# Designing a minibinder against a bacterial cupin domain

The starting design was a 67-residue helical minibinder modelled against a bacterial cupin type-1 domain-containing protein. All structures and binding changes described here were computed, not observed.

Target: MKEKELFAYQKDMKYVVNKTNGRHSTLIVTKDDMGAENFIVGTHTMDPGGGAPVHTHEKESEAMYFYEGTGIAIIGDKEYQITKDSVMLAPPGIPHAIRNTGNGPLRFVFIYNPPLPEHVSREEYYKRAKDKI

Starting binder: MLSGIEQHIDWALDQAGGDPEYLEDSVRQARKVMKKYPKHRPAIEALFRKYARKYKKLGLAEIFRIR

The binder's first helix laid I5, H8 and W11 across a surface that included target P53, V54, I74 and R99. The second helix ran past target H55, T56 and P95, and binder Y37, K39 and H40 gathered around target D77. Binder D19 and E21 formed salt bridges with target K130.

Each step made replacements in the binder's parent sequence, meaning the best design up to that point.

## 1. I5V, E21Q and K36R

Binder I5 had rested on target I74 and D77, E21 had paired with target K130, and K36 had lain against target P95. Predicted binding went down with these replacements.

V5 kept the same partners, but Q21 made no steady contact and R36 only grazed the target. Losing the salt bridge may have contributed, though the three effects could not be separated.

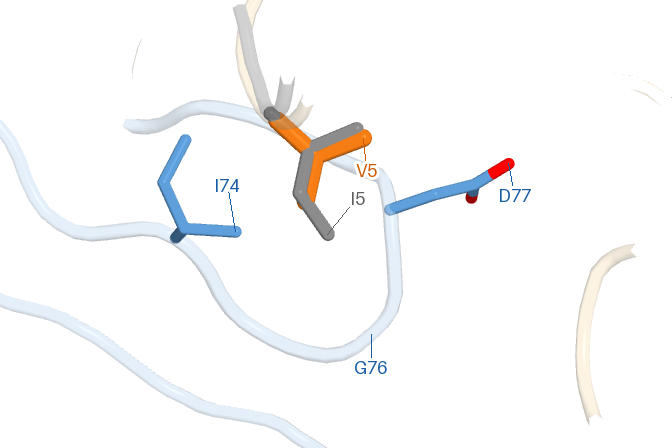
I5V beside target I74, G76 and D77, with the old side chain gray, the new one orange and target residues blue. Dashes in these pictures mark polar contacts in a single prediction; some don't hold up in repeat predictions, and the text doesn't count them.

## 2. I5W, H8R and W11E

Alongside I5 in helix 1, H8 had hydrogen-bonded to the backbone of target V54, and W11 had covered target G50, G51, P53 and R99. With these replacements in place, the modelled target was engaged far worse than by the parent.

No reliable pose emerged. Adding bulk and two charges to a largely nonpolar face probably spoiled its fit.

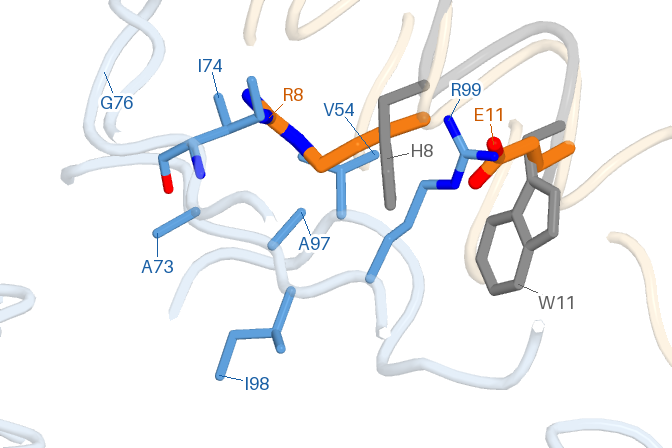
H8R and W11E, overlaid on the parent's pose, near target V54, I74, A97 and R99.

## 3. D19R, Q29G and Y37E

Binder D19 had paired with target K130, Q29 had bonded to the target T56 backbone, and Y37 had lain on target G76, D77 and P95. The changes sharply decreased predicted affinity.

The binder could not be placed with confidence. Like charges near target K130 and D77 were plausible causes, as was a glycine loosening helix 2.

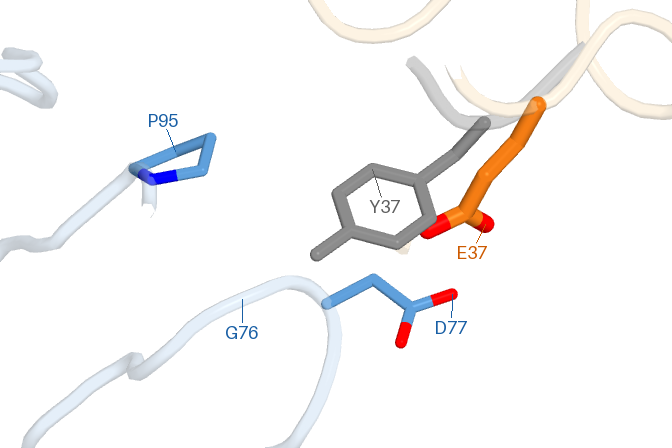
Y37E, overlaid on the parent's pose, near target G76, D77 and P95.

## 4. I5R

Binder I5 had packed against target I74 and D77. Relative to the parent, arginine made the predicted interaction much weaker.

The model found no convincing arrangement. Although target D77 offered an opposite charge, the site apparently needed nonpolar packing against target I74 more.

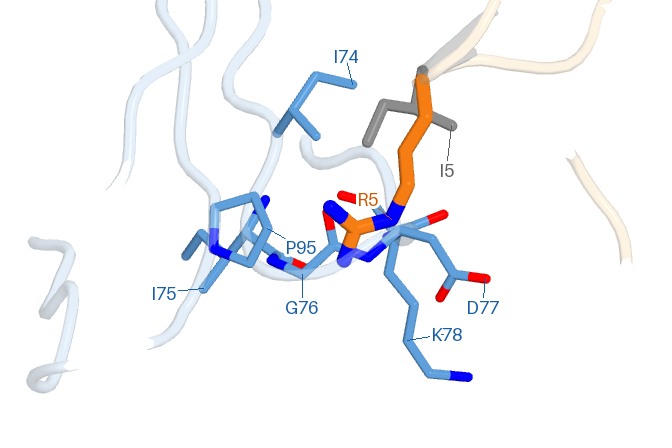
I5R, overlaid on the parent's pose, near target I74, D77 and P95.

## 5. H8N

Binder H8 had touched target P53, V54, A97 and R99, hydrogen-bonding to the V54 backbone. With asparagine there, predicted binding went up, and the variant became the parent sequence.

N8 bonded to the backbones of both target A52 and V54, while binder I5 and I9 gained contact with target V54. An asparagine amide can both donate and accept hydrogen bonds, and its small size probably let the helix settle closer.

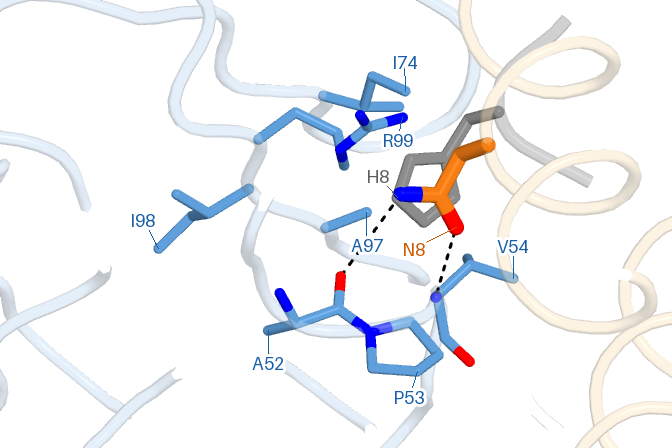
H8N among target A52, P53, V54, A97 and R99.

## 6. Q15R, Q29E and K36L

Binder Q15 had touched target T20 and bonded to target N21. Q29 had met target V54, H55 and T56, and K36 had rested on target P95. Computed binding rose, and all three replacements joined N8 in the parent sequence.

R15 kept its predecessor's contacts and also reached target P53. E29 added a hydrogen bond to the target T56 side chain, and L36 gave target P95 a nonpolar neighbour. Any of these could have helped.

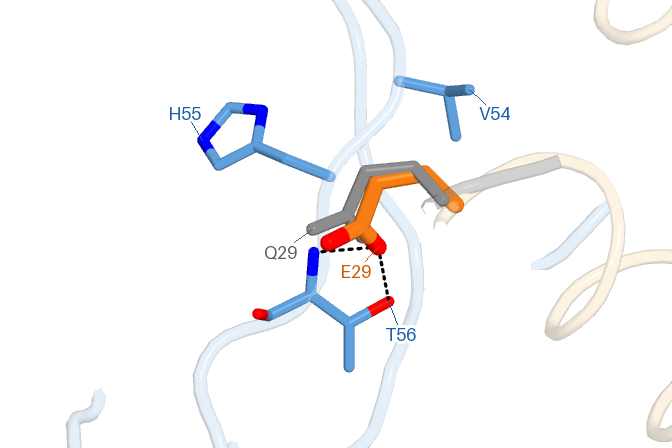
Q29E beside target V54, H55 and T56.

## 7. W11D, R15N and V33Y

Binder W11 had covered target G51, A52, P53 and R99, R15 had spanned target T20, N21 and P53, and V33 had touched target P95. This variant was predicted to engage the target far worse than the parent did.

D11 formed a salt bridge with target R99, and Y33 bonded to target G76 and D77, but N15 touched only target T20. The new polar contacts apparently could not make up for the lost packing along helix 1.

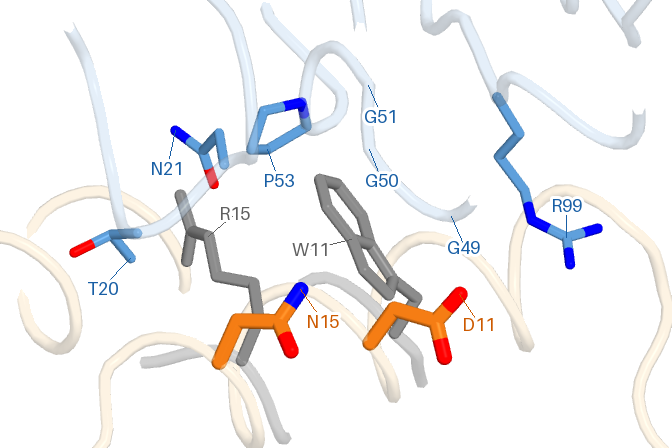
W11D and R15N near target T20, N21, G51, P53 and R99.

## 8. N8Y

Binder N8 had bonded to the backbones of target A52 and V54. Tyrosine greatly decreased the computed affinity.

Y8 touched more of the target and bonded to its A52 and I98 backbones. However, the bond to target V54 vanished, as did the packing of binder I5 and I9 on that residue. The large ring probably displaced the helix.

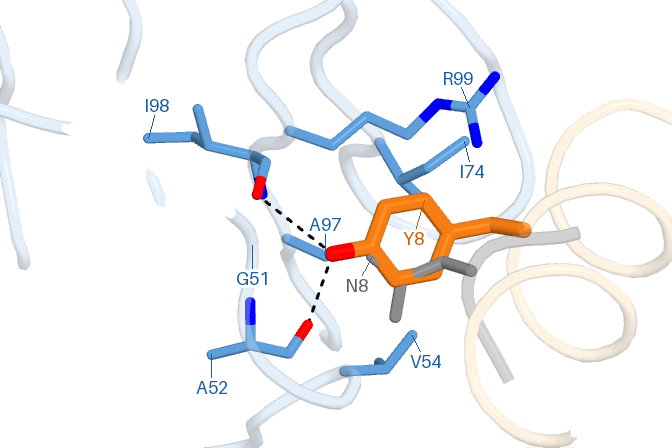
N8Y among target A52, V54, I74, I98 and R99.

## 9. I5F, R15T and A52G

Binder I5 had packed on target V54, I74 and D77, and R15 had bonded to target N21. The binder's own A52, in helix 3, had made no steady contact. The predicted interaction was neither clearly stronger nor weaker, and the parent was kept.

F5 spread onto target P95, H96 and A97, T15 bonded to the target T20 backbone, and G52 remained out of contact. Gains and losses may have cancelled.

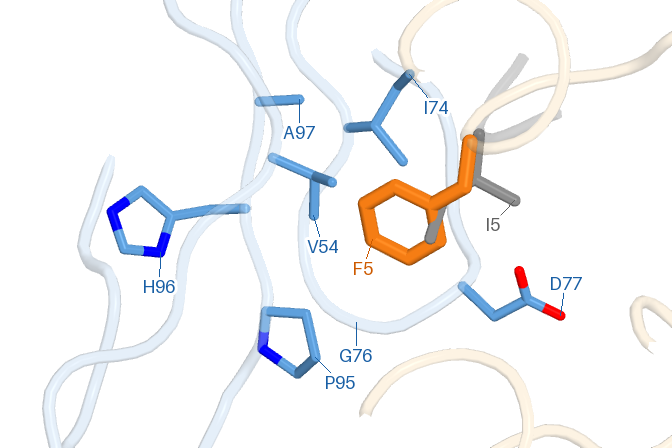
I5F among target V54, I74, P95, H96 and A97.

## 10. W11T

The ring of binder W11 had lain across target G51, A52, P53 and R99. With threonine in its place, predicted binding fell steeply.

T11 made no lasting contact, and nearby binder R15 lost target N21 and P53. A broad ring can lie flat on glycine and proline, a surface that threonine was probably too short to reach.

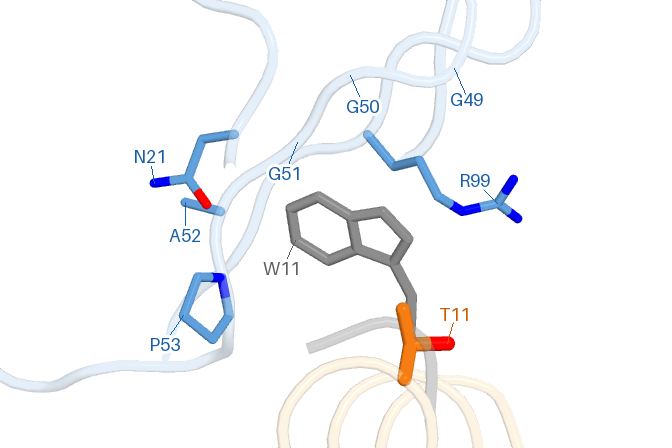
W11T near target G51, A52, P53 and R99.

## 11. K39Q

Binder K39, in helix 3, had formed a salt bridge with target D77. Predicted binding stayed about level with glutamine, and the parent was retained.

Q39 hydrogen-bonded to the same aspartate, suggesting that a neutral donor served about as well as a positive charge.

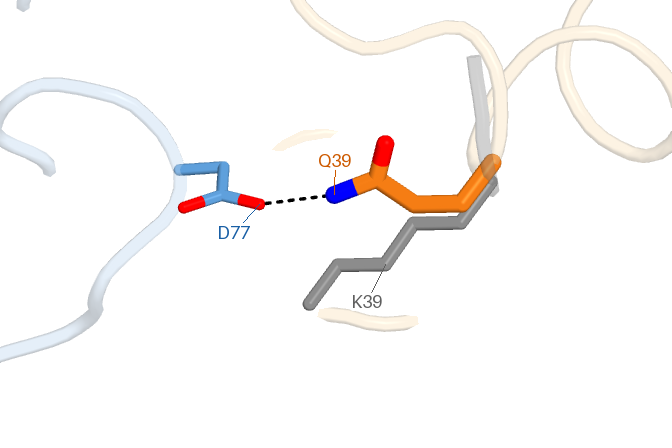
K39Q beside target D77.

## 12. A12S, Y37D and K39Y

Binder A12 had touched target P53, Y37 had covered target G76, D77 and P95, and K39 had paired with target D77. With these replacements, modelled engagement was far poorer than the parent's.

S12 kept its contact, but Y39 had no steady partner and D37 placed a negative charge beside target D77. Repulsion and lost packing were likely contributors.

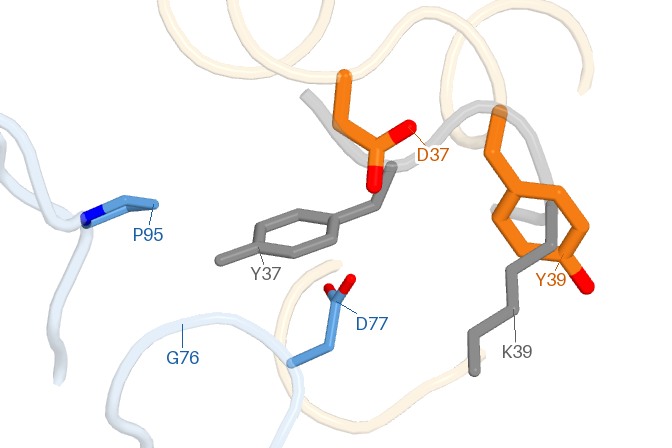
Y37D and K39Y near target G76, D77 and P95.

## 13. I9Q, R15L and Y37F

Binder I9 had packed on target V54, R15 had bonded to target N21, and Y37 had sat against target G76, D77 and P95. Together the changes lowered predicted affinity drastically.

No dependable pose was available to explain why. Glutamine made position 9 polar and leucine could not hydrogen-bond through its side chain, so the loss could not be pinned on the missing tyrosine hydroxyl.

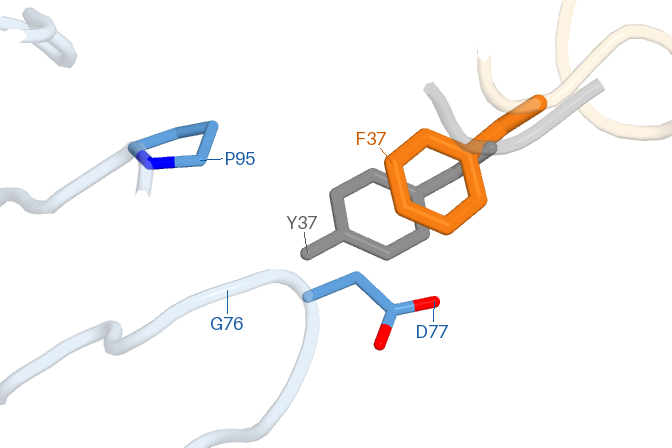
Y37F, overlaid on the parent's pose, near target G76, D77 and P95.

## 14. N8Q, R15V and E24K

Binder N8 had bonded to the target A52 and V54 backbones, R15 had bonded to target N21, and E24 had lacked a steady contact. Relative to the parent, the predicted interaction was weaker.

Q8, one carbon longer, bonded to target R99 instead of the backbone. V15 touched only target T20, and K24 found no partner. The lost hydrogen bonds at either helix 1 position may have been responsible.

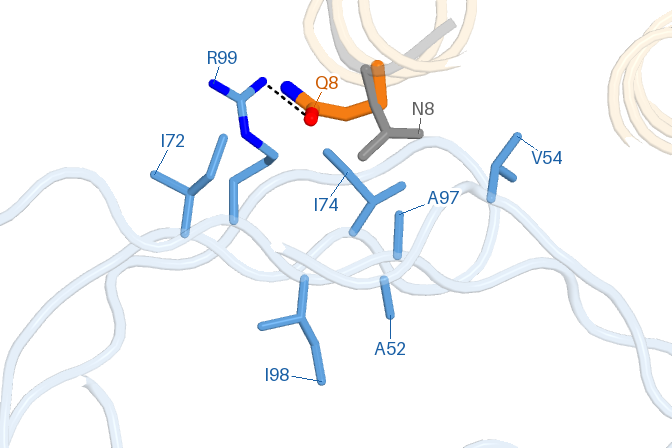
N8Q among target A52, V54, I74, A97 and R99.

## 15. R15M

Binder R15 had packed on target T20 and P53 while bonding to target N21. With methionine, computed binding went down.

M15 touched the same residues but made no hydrogen bond. Length alone seemed insufficient, so arginine's polar, charged tip probably mattered.

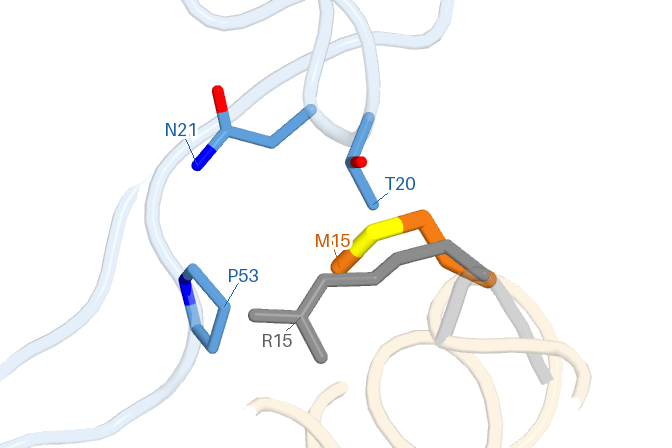
R15M beside target T20, N21 and P53.

## 16. W11Y, R15M and H40M

Binder W11 and R15 had shared target P53, and H40 had hydrogen-bonded to target D77. Predicted binding dropped a long way.

The complex could not be modelled with confidence. Since R15M alone had cost less, the smaller ring at position 11, the loss of histidine at position 40, or both probably added to the damage.

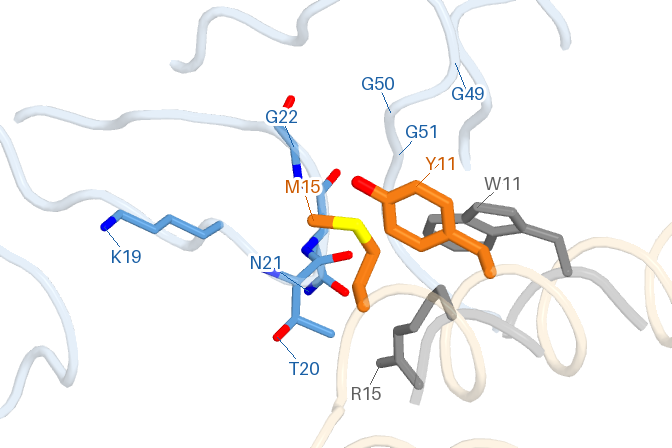
W11Y and R15M, overlaid on the parent's pose, near target T20, N21, G50 and G51.

## 17. I9F, R15E and S26T

Binder I9 had rested on target V54, R15 had spanned target T20, N21 and P53, and S26 had brushed target P53. The variant was predicted to engage the target far less well than the parent.

F9 still met target V54, but E15 hardly reached target T20, T26 made no steady contact, and binder Y22 lost its bond to target N18. The binder may have loosened around target N18 to N21, though no single cause was isolated.

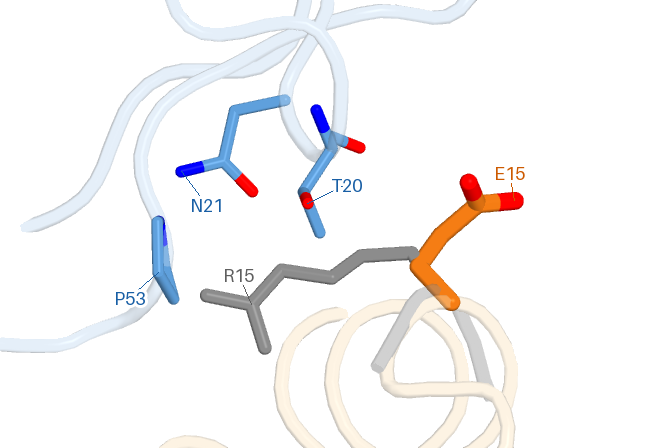
R15E near target T20, N21 and P53.

## The best design overall

The design from step 6, carrying H8N, Q15R, Q29E and K36L, finished best. It was predicted to bind far better than the start, with a confidently modelled interface.

Final binder: MLSGIEQNIDWALDRAGGDPEYLEDSVREARKVMKLYPKHRPAIEALFRKYARKYKKLGLAEIFRIR

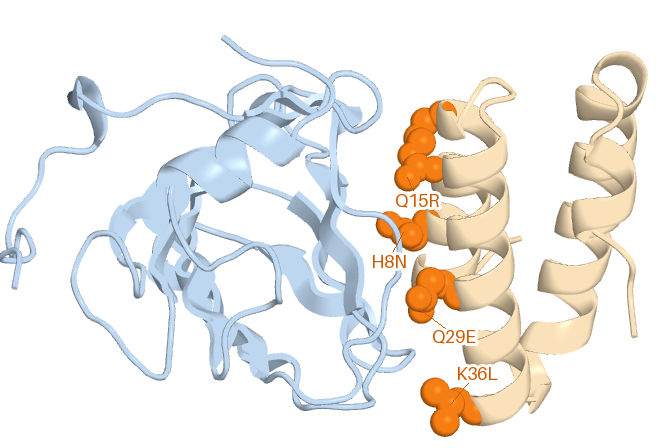
The final complex, with the target pale blue, the binder pale orange and side chains that differ from the start as orange spheres.

## What the predictions favored

Single replacements gave the clearest evidence, chiefly in helix 1. The predictions favored a nonpolar residue at binder position 5 against target I74, and a compact asparagine at 8, bonding to the target A52 and V54 backbones. They also favored a broad tryptophan at 11 over target G51 to P53, and a hydrogen-bonding residue at 15 near target T20 and N21, with arginine outperforming methionine. At position 39, either lysine or glutamine suited target D77.

Other preferences rested on combined replacements and were less certain. The best design kept acidic binder D19 and E21 near target K130, E29 at target T56, L36 and Y37 on target P95, and H40 at target D77.

The predictions argued against arginine at binder position 5, a bulky ring at 8, a small side chain at 11 and, more tentatively, an acidic residue at 37 beside target D77.